Nanobody swaps against a RelE/ParE family toxin

The nanobody covered a mostly helical face of its target, a RelE/ParE family toxin from a type II toxin-antitoxin system of Pseudomonadota. This surface ran from an acidic end through a polar middle to a hydrophobic patch, with the N-terminal strand alongside. All structures and rankings came from computational prediction, and none from an experiment.

Target sequence: MATLVISRVASADQADILQDIGQAAGANVAETYQDRFTQLFSILVVQPEIGAPRPELGRAVRLCLVQPYNVYYRFDRARDEVRILRILHGRRDITRGMMTP

Starting nanobody, the first baseline: QVQLQESGGGLVQAGGSLRLSCAASGTTISTLNMGWYRQAPGKEREFVATISPRGVTFYADSVKGRFTISRDNAKNTVYLQMNSLKPEDTAVYYCAVFIVTRRASLYWGQGTQVTVSS

This is the structural model for those sequences.
Amino acid sequence: MATLVISRVASADQADILQDIGQAAGANVAETYQDRFTQLFSILVVQPEIGAPRPELGRAVRLCLVQPYNVYYRFDRARDEVRILRILHGRRDITRGMMTP
Amino acid sequence: QVQLQESGGGLVQAGGSLRLSCAASGTTISTLNMGWYRQAPGKEREFVATISPRGVTFYADSVKGRFTISRDNAKNTVYLQMNSLKPEDTAVYYCAVFIVTRRASLYWGQGTQVTVSS
Repeated sequence: MATLVISRVASADQADILQDIGQAAGANVAETYQDRFTQLFSILVVQPEIGAPRPELGRAVRLCLVQPYNVYYRFDRARDEVRILRILHGRRDITRGMMTP
Repeated sequence: QVQLQESGGGLVQAGGSLRLSCAASGTTISTLNMGWYRQAPGKEREFVATISPRGVTFYADSVKGRFTISRDNAKNTVYLQMNSLKPEDTAVYYCAVFIVTRRASLYWGQGTQVTVSS
């Protein structure tokens, strides 16, 4: 069973997303998305390999969805640690450099 | 310190129903994400259902439509209603609370056995 760490960059990604949702659709909708991100994290602690591998974005990088957002993470099997790397809108162009926070 | 105690497991025939309970002590669960997980013999523990403080639920595909997670904050208790049980639902069921800090983790109960006979 893994520990989960949210990187500083991913934390900022999430805050920006929730602020944008709150402005566009209201606080209640933003809070629902916050809940869905937290629920995904609780699943990843138990099943860290459920996300789709994305080796083109970096070693051990995996992807899960909270539509329309992509949640990128790395699972370090030796440390039993899930690190949330980025949370980005799914239509965004993604580069390898974005996964090095 | 958080303590979780599951109850309500047992032996049931396929097609039957069970209701699991998870009583919490050492914390108030009203602001916490709670979940149910299960582990069959020789298999890895897997996610079953979660419920947020606002009542947002999420289910594993294998149980969706058959299982319902709920909470009663006044009793500091989480429930799992399991309907249309199948032999593949046989497992030890664990209640867990997800605590989000710098290093977020799950805190587990002791588990309750559910056995579904064919």

Numbering is sequential along each chain, with no antibody scheme. Residues belong to the nanobody unless marked as the target's.

Round 1 tried F98->Y and S105->R in CDR3 and ranked lower. F98 had rested against target T38, F41, S42 and V45. Tyrosine lost the contact with target V45, perhaps because its hydroxyl suited this partly hydrophobic site poorly. Position 105 only grazed target T3 either way.

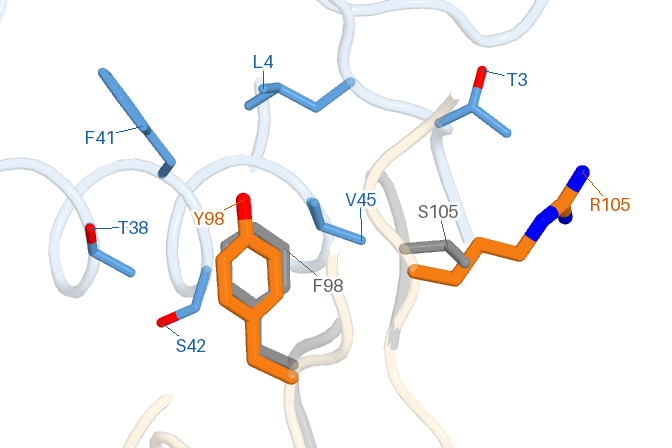
F98->Y and S105->R with target T3, T38, F41, S42 and V45 (old side chains gray, new ones orange, target residues blue). Only one of the repeated predictions is pictured each time, with dashes for its possible hydrogen bonds; the text counts only contacts that most of the models share.

Round 2, R54->K with F98->H, ranked far lower. In CDR2, lysine traded arginine's salt bridge to target D35 for one to target E31. Histidine hydrogen-bonded to target S42 but gave up the rest of phenylalanine's packing, which new contacts elsewhere apparently could not offset.

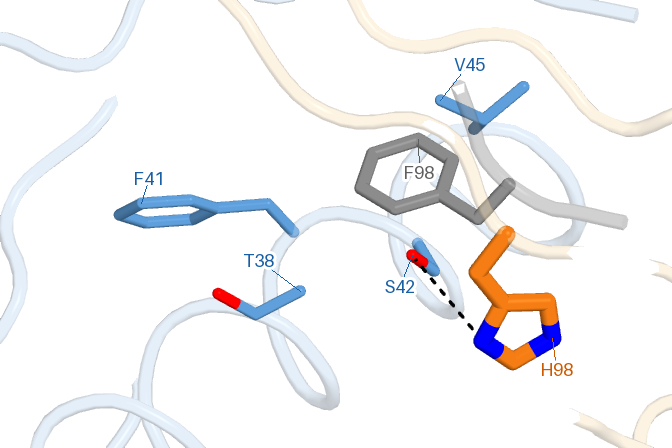
F98->H with target T38, F41, S42 and V45.

With S52->R and F58->R, round 3 ranked far lower. S52 had hydrogen-bonded to target D35, and F58 had lain against target I43. The nanobody took a different pose, with R52 forming salt bridges to target D16 and D20 and R58 meeting target Q23. The original site may have lacked room for the long arginines.

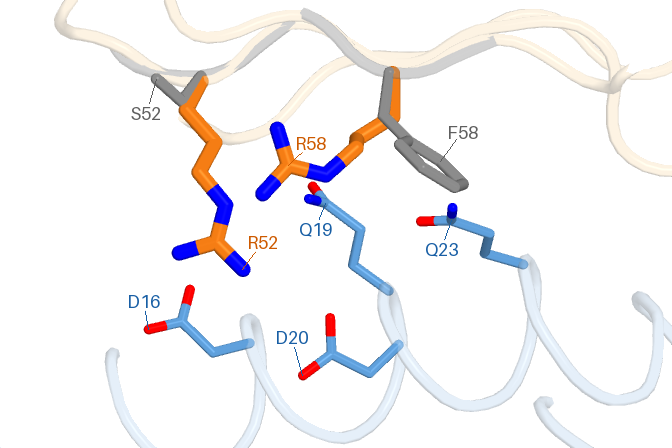
S52->R and F58->R with target D16, D20 and Q23, the old binder laid onto the new pose.

Round 4 paired R54->Y with T57->S and ranked far lower. Tyrosine still touched target E31 but could not replace the salt bridge to target D35. Position 57 stayed at the fringe of target Q39, making the lost charge the likelier cause.

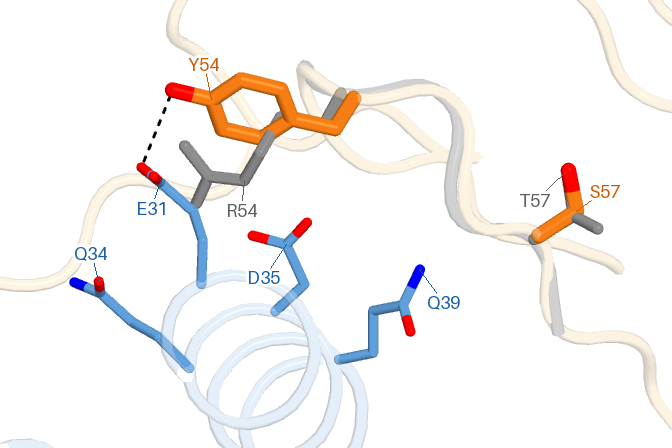
R54->Y and T57->S with target E31, D35 and Q39.

In round 5, R102->E and S105->R ranked higher, and both entered the baseline. E102 skimmed target L4 and V5, as arginine had, and no longer reached target I6, while position 105 remained marginal to target T3. N33 gained a contact with target T38, but the swapped residues' own contacts did not explain the improvement.

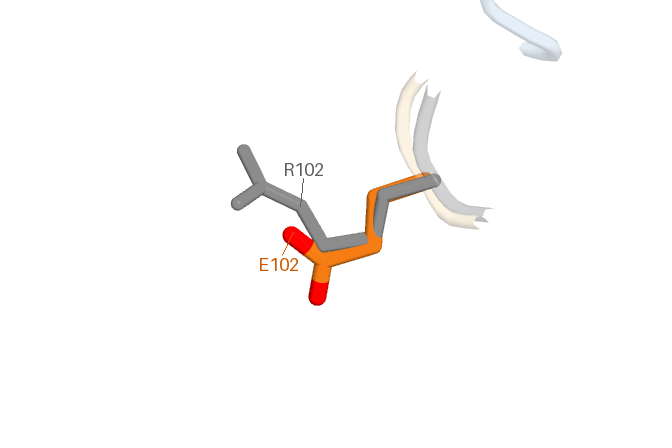
R102->E, with no target residue close enough to be drawn.

Round 6 brought F58->L and A104->S, ranked higher and became the baseline. Leucine only brushed target Q39 and I43, where phenylalanine had pressed against the latter. Serine lost alanine's packing against target L4 but kept the backbone-to-backbone hydrogen bond to it. Why less contact was favored was unclear.

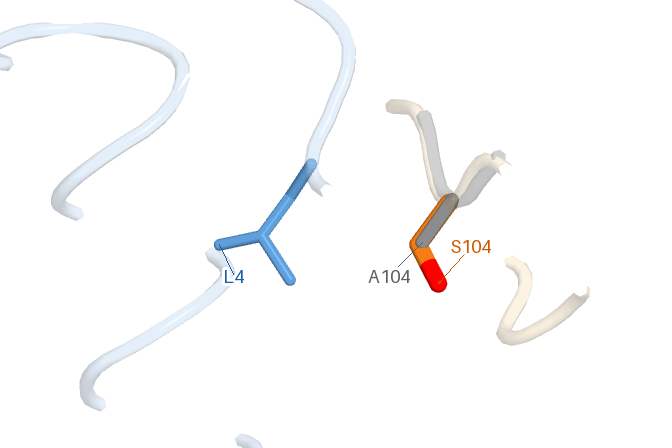
A104->S with target L4.

The CDR1 swaps L32->H and N33->V ranked higher in round 7 and were carried forward. Neither residue at 32 made a steady contact. Asparagine at 33 had touched target T38, and valine reached target Q39 as well. S52 and V56 also closed against target Q39, and R54 added a backbone hydrogen bond to target D35. A compact nonpolar side chain may have seated the loops better on the helix, though the swaps were not tested apart.

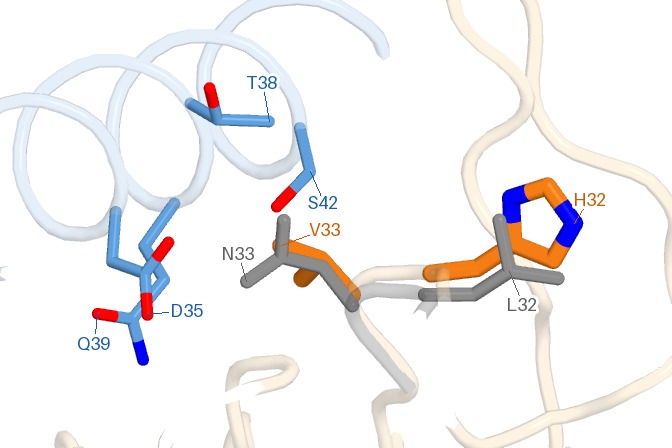
N33->V and L32->H with target D35, T38, Q39 and S42.

Round 8, S52->K with V56->Q, ranked far lower. The old residues had hydrogen-bonded to target D35 and Q39, whereas the variant could not be placed reliably. Crowding by lysine was plausible, but there were no dependable contacts to inspect.

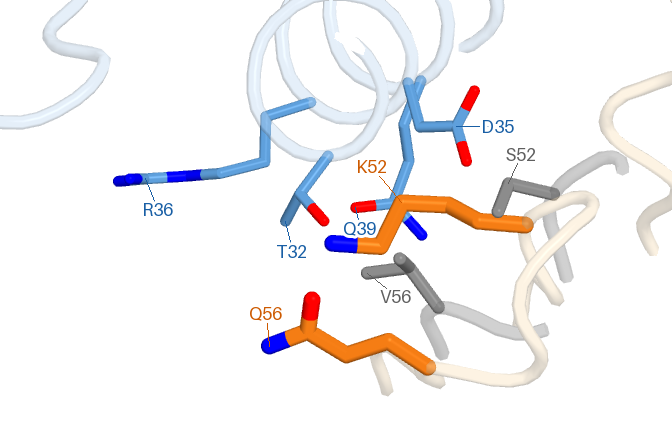
S52->K and V56->Q with target T32, D35, R36 and Q39.

T50->Q and S104->H ranked far lower in round 9. Glutamine replaced threonine's hydrogen bond to target Q39 with one to target S42, whose backbone lost its bond to framework Y37. Histidine lay against target L4 and I6 without serine's backbone pairing, and F98 lost target V45. The larger residues seemed to displace existing interactions.

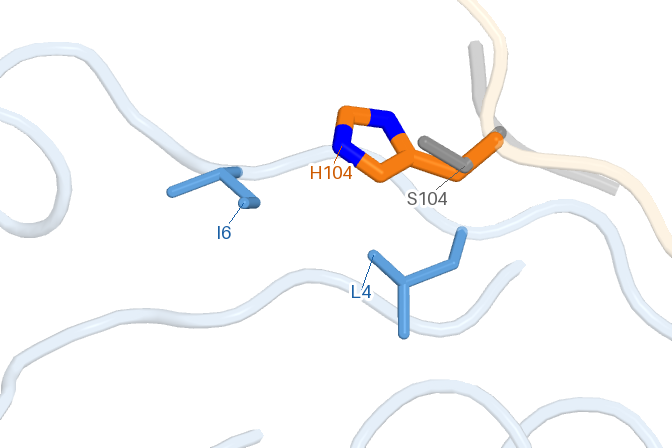
S104->H with target L4 and I6.

Round 10 combined V33->S with S52->K and ranked far lower. It removed the valine lying against target T38 and Q39 and the serine bonded to target D35, and no trustworthy pose emerged. K52, shared with round 8, was the common suspect.

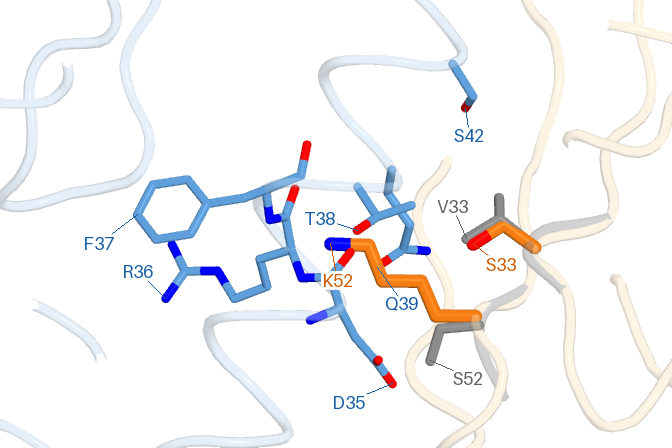
S52->K and V33->S with target D35, T38 and Q39, the variant laid onto the earlier design's pose.

For round 11, T50->H and P53->E ranked far lower. Like glutamine, histidine hydrogen-bonded to target S42 in place of target Q39. Glutamate put a negative charge beside target D35, which proline had only skirted, and the CDR2 contacts gained in round 7 disappeared. Both bulk and repulsion may have contributed.

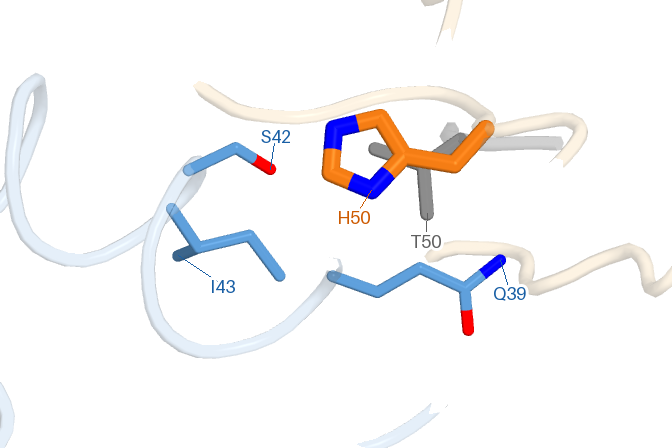
T50->H with target Q39, S42 and I43.

Round 12 made I51->A and S52->G and ranked about level, so the baseline stayed. Position 51 remained peripheral to target Q39. Glycine lost the hydrogen bond to target D35, and R54 lost its salt bridge there but bonded to target N28. T50 and V56 added packing against target Q39 and T32, respectively. These gains may have compensated, suggesting that neither lost bond was indispensable.

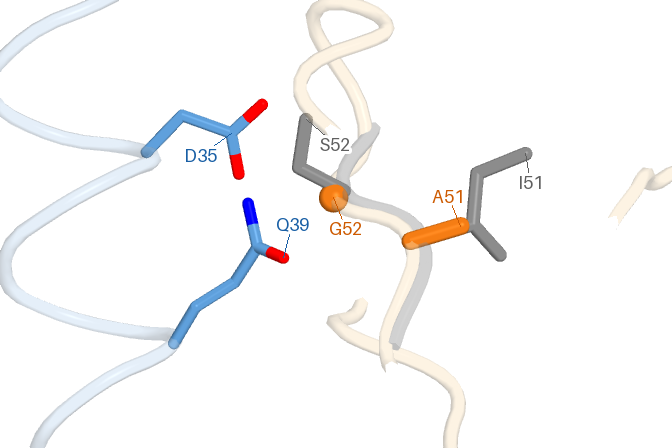
S52->G and I51->A with target D35 and Q39.

With S52->V and L106->V, round 13 ranked lower. V52 still touched target D35 and Q39 but had no hydroxyl for hydrogen bonding, and V56 lost its hold on target Q39. The shorter V106 still met target V45, while framework R45 lost target V46. Either swap could have unsettled the fit.

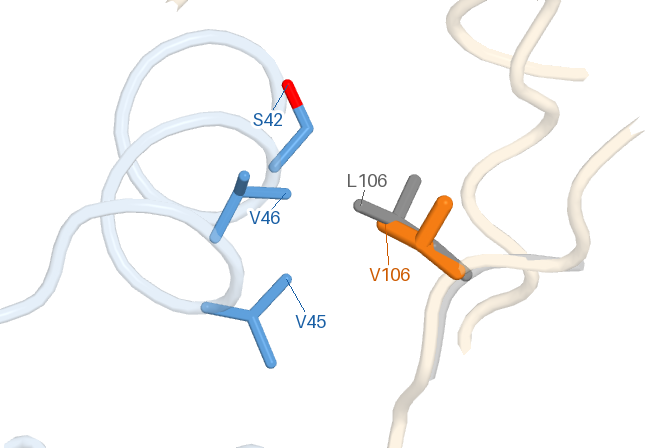
L106->V with target S42, V45 and V46.

Round 14 tested S52->D with F98->L and ranked far lower. Aspartate faced the like charge of target D35, the pose shifted, and R54 lost its bonds to that residue. Leucine kept target F41 and S42 but missed target T38 and V45. Repulsion and reduced packing were both plausible costs.

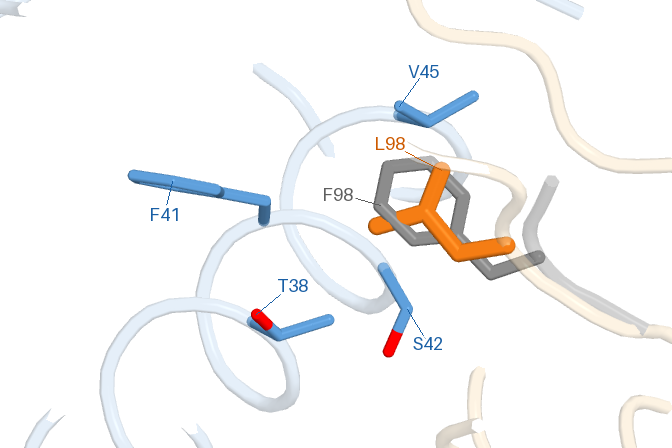
F98->L with target T38, F41, S42 and V45.

V56->I and L58->E left the rank about unchanged in round 15 and were not kept. Isoleucine preserved the backbone hydrogen bond to target Q39 while its packing moved to target T32. Glutamate gave up leucine's faint contact with target I43, and W108 lost target M1, with no evident net cost.

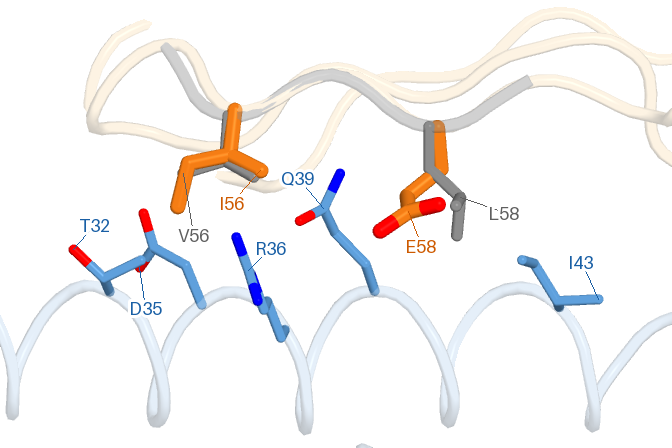
V56->I and L58->E with target T32, Q39 and I43.

Round 16, L58->E with E102->K, ranked alongside the baseline and did not replace it. Glutamate leaned on target Q39 more than leucine had, and position 102 still only grazed target L4 and V5. Charge at these outlying positions appeared to matter little in this pairing.

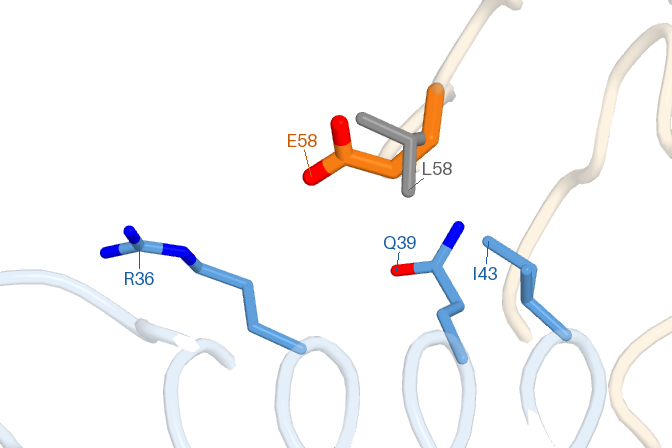
L58->E with target R36, Q39 and I43.

In round 17, L58->W and F98->I ranked far lower. Tryptophan spread over target Q39, L40 and I43, but isoleucine retained only target S42 from phenylalanine's site. Extra surface at the edge apparently could not substitute for a flat ring at the center.

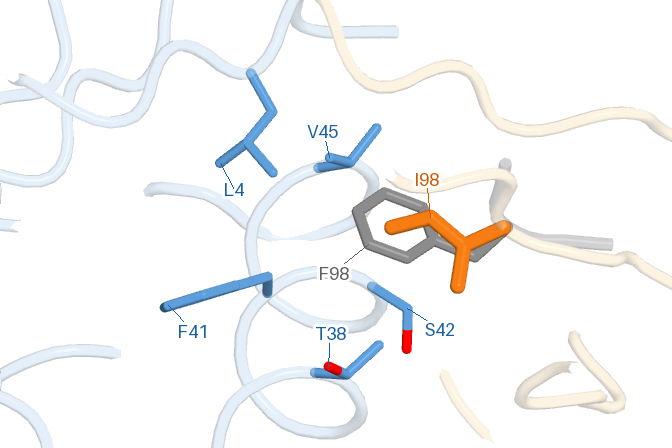
F98->I with target T38, F41, S42 and V45.

Round 18 tried L58->F with S104->Q and ranked lower. Phenylalanine regained its packing against target I43, and glutamine lay against target L4 with the backbone bond intact. This mirrored round 6, and again the contacts did not explain why the closer-packed pair fared worse.

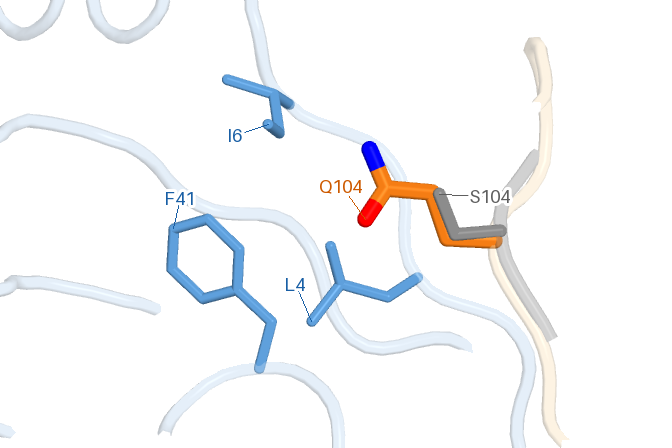
S104->Q with target L4, I6 and F41.

T31->I and V56->I ranked about the same as the baseline in round 19 and were not adopted. Position 31 had no steady contact before or after. I56 kept valine's interactions with target Q39 and added target T32, suggesting room for the extra carbon but little reward.

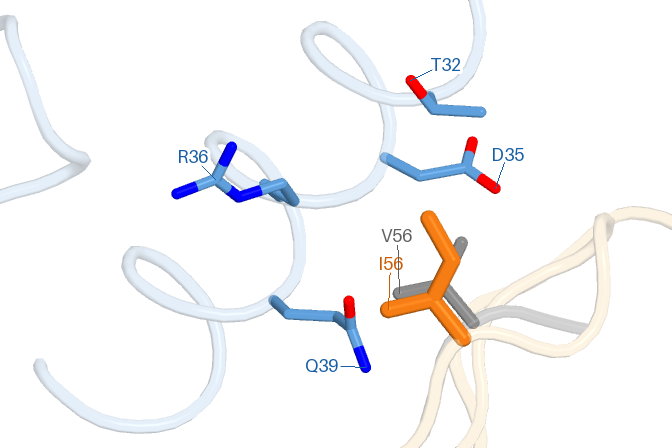
V56->I with target T32, D35, R36 and Q39.

The best design was the round 7 baseline, carrying L32->H, N33->V, F58->L, R102->E, A104->S and S105->R. It ranked far higher than the start, and its interface was predicted with confidence.

Final sequence: QVQLQESGGGLVQAGGSLRLSCAASGTTISTHVMGWYRQAPGKEREFVATISPRGVTLYADSVKGRFTISRDNAKNTVYLQMNSLKPEDTAVYYCAVFIVTERSRLYWGQGTQVTVSS

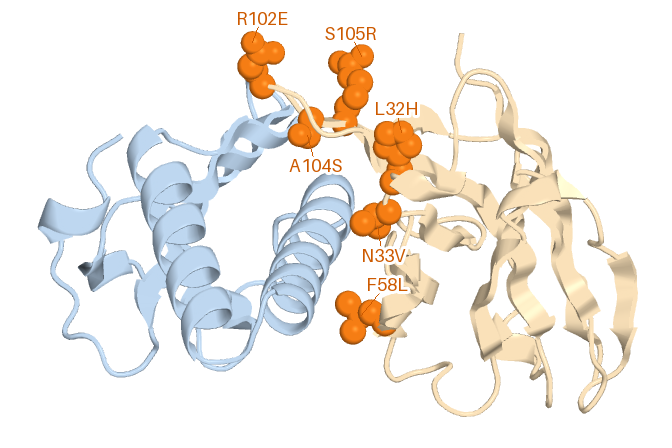
The whole final complex, target pale blue and binder pale orange, with side chains that differ from the start as orange spheres.

At the center, the predictions favored phenylalanine at 98 against target T38, F41, S42 and V45. Every replacement ranked lower, although each came with a second swap. Around target Q39 they favored compact residues: valine at 33, a hydrogen-bonding threonine at 50, and valine or isoleucine at 56. Near acidic target E31 and D35, they favored arginine at 54 and a very small residue at 52, either serine or glycine.

The best model covered target I43, V45, V46 and M1 with Y37, R45, F47, L106 and W108, and paired R103 with target E81, though of these nanobody residues only L106 was varied. Serine at 104 held a backbone bond to target L4 and did best alongside leucine at 58, while 31 and 102 seemed permissive. The predictions argued against bulk at 50, 52 or 104, negative charge at 52 or 53, and giving up the central phenyl ring for more contact at the edges.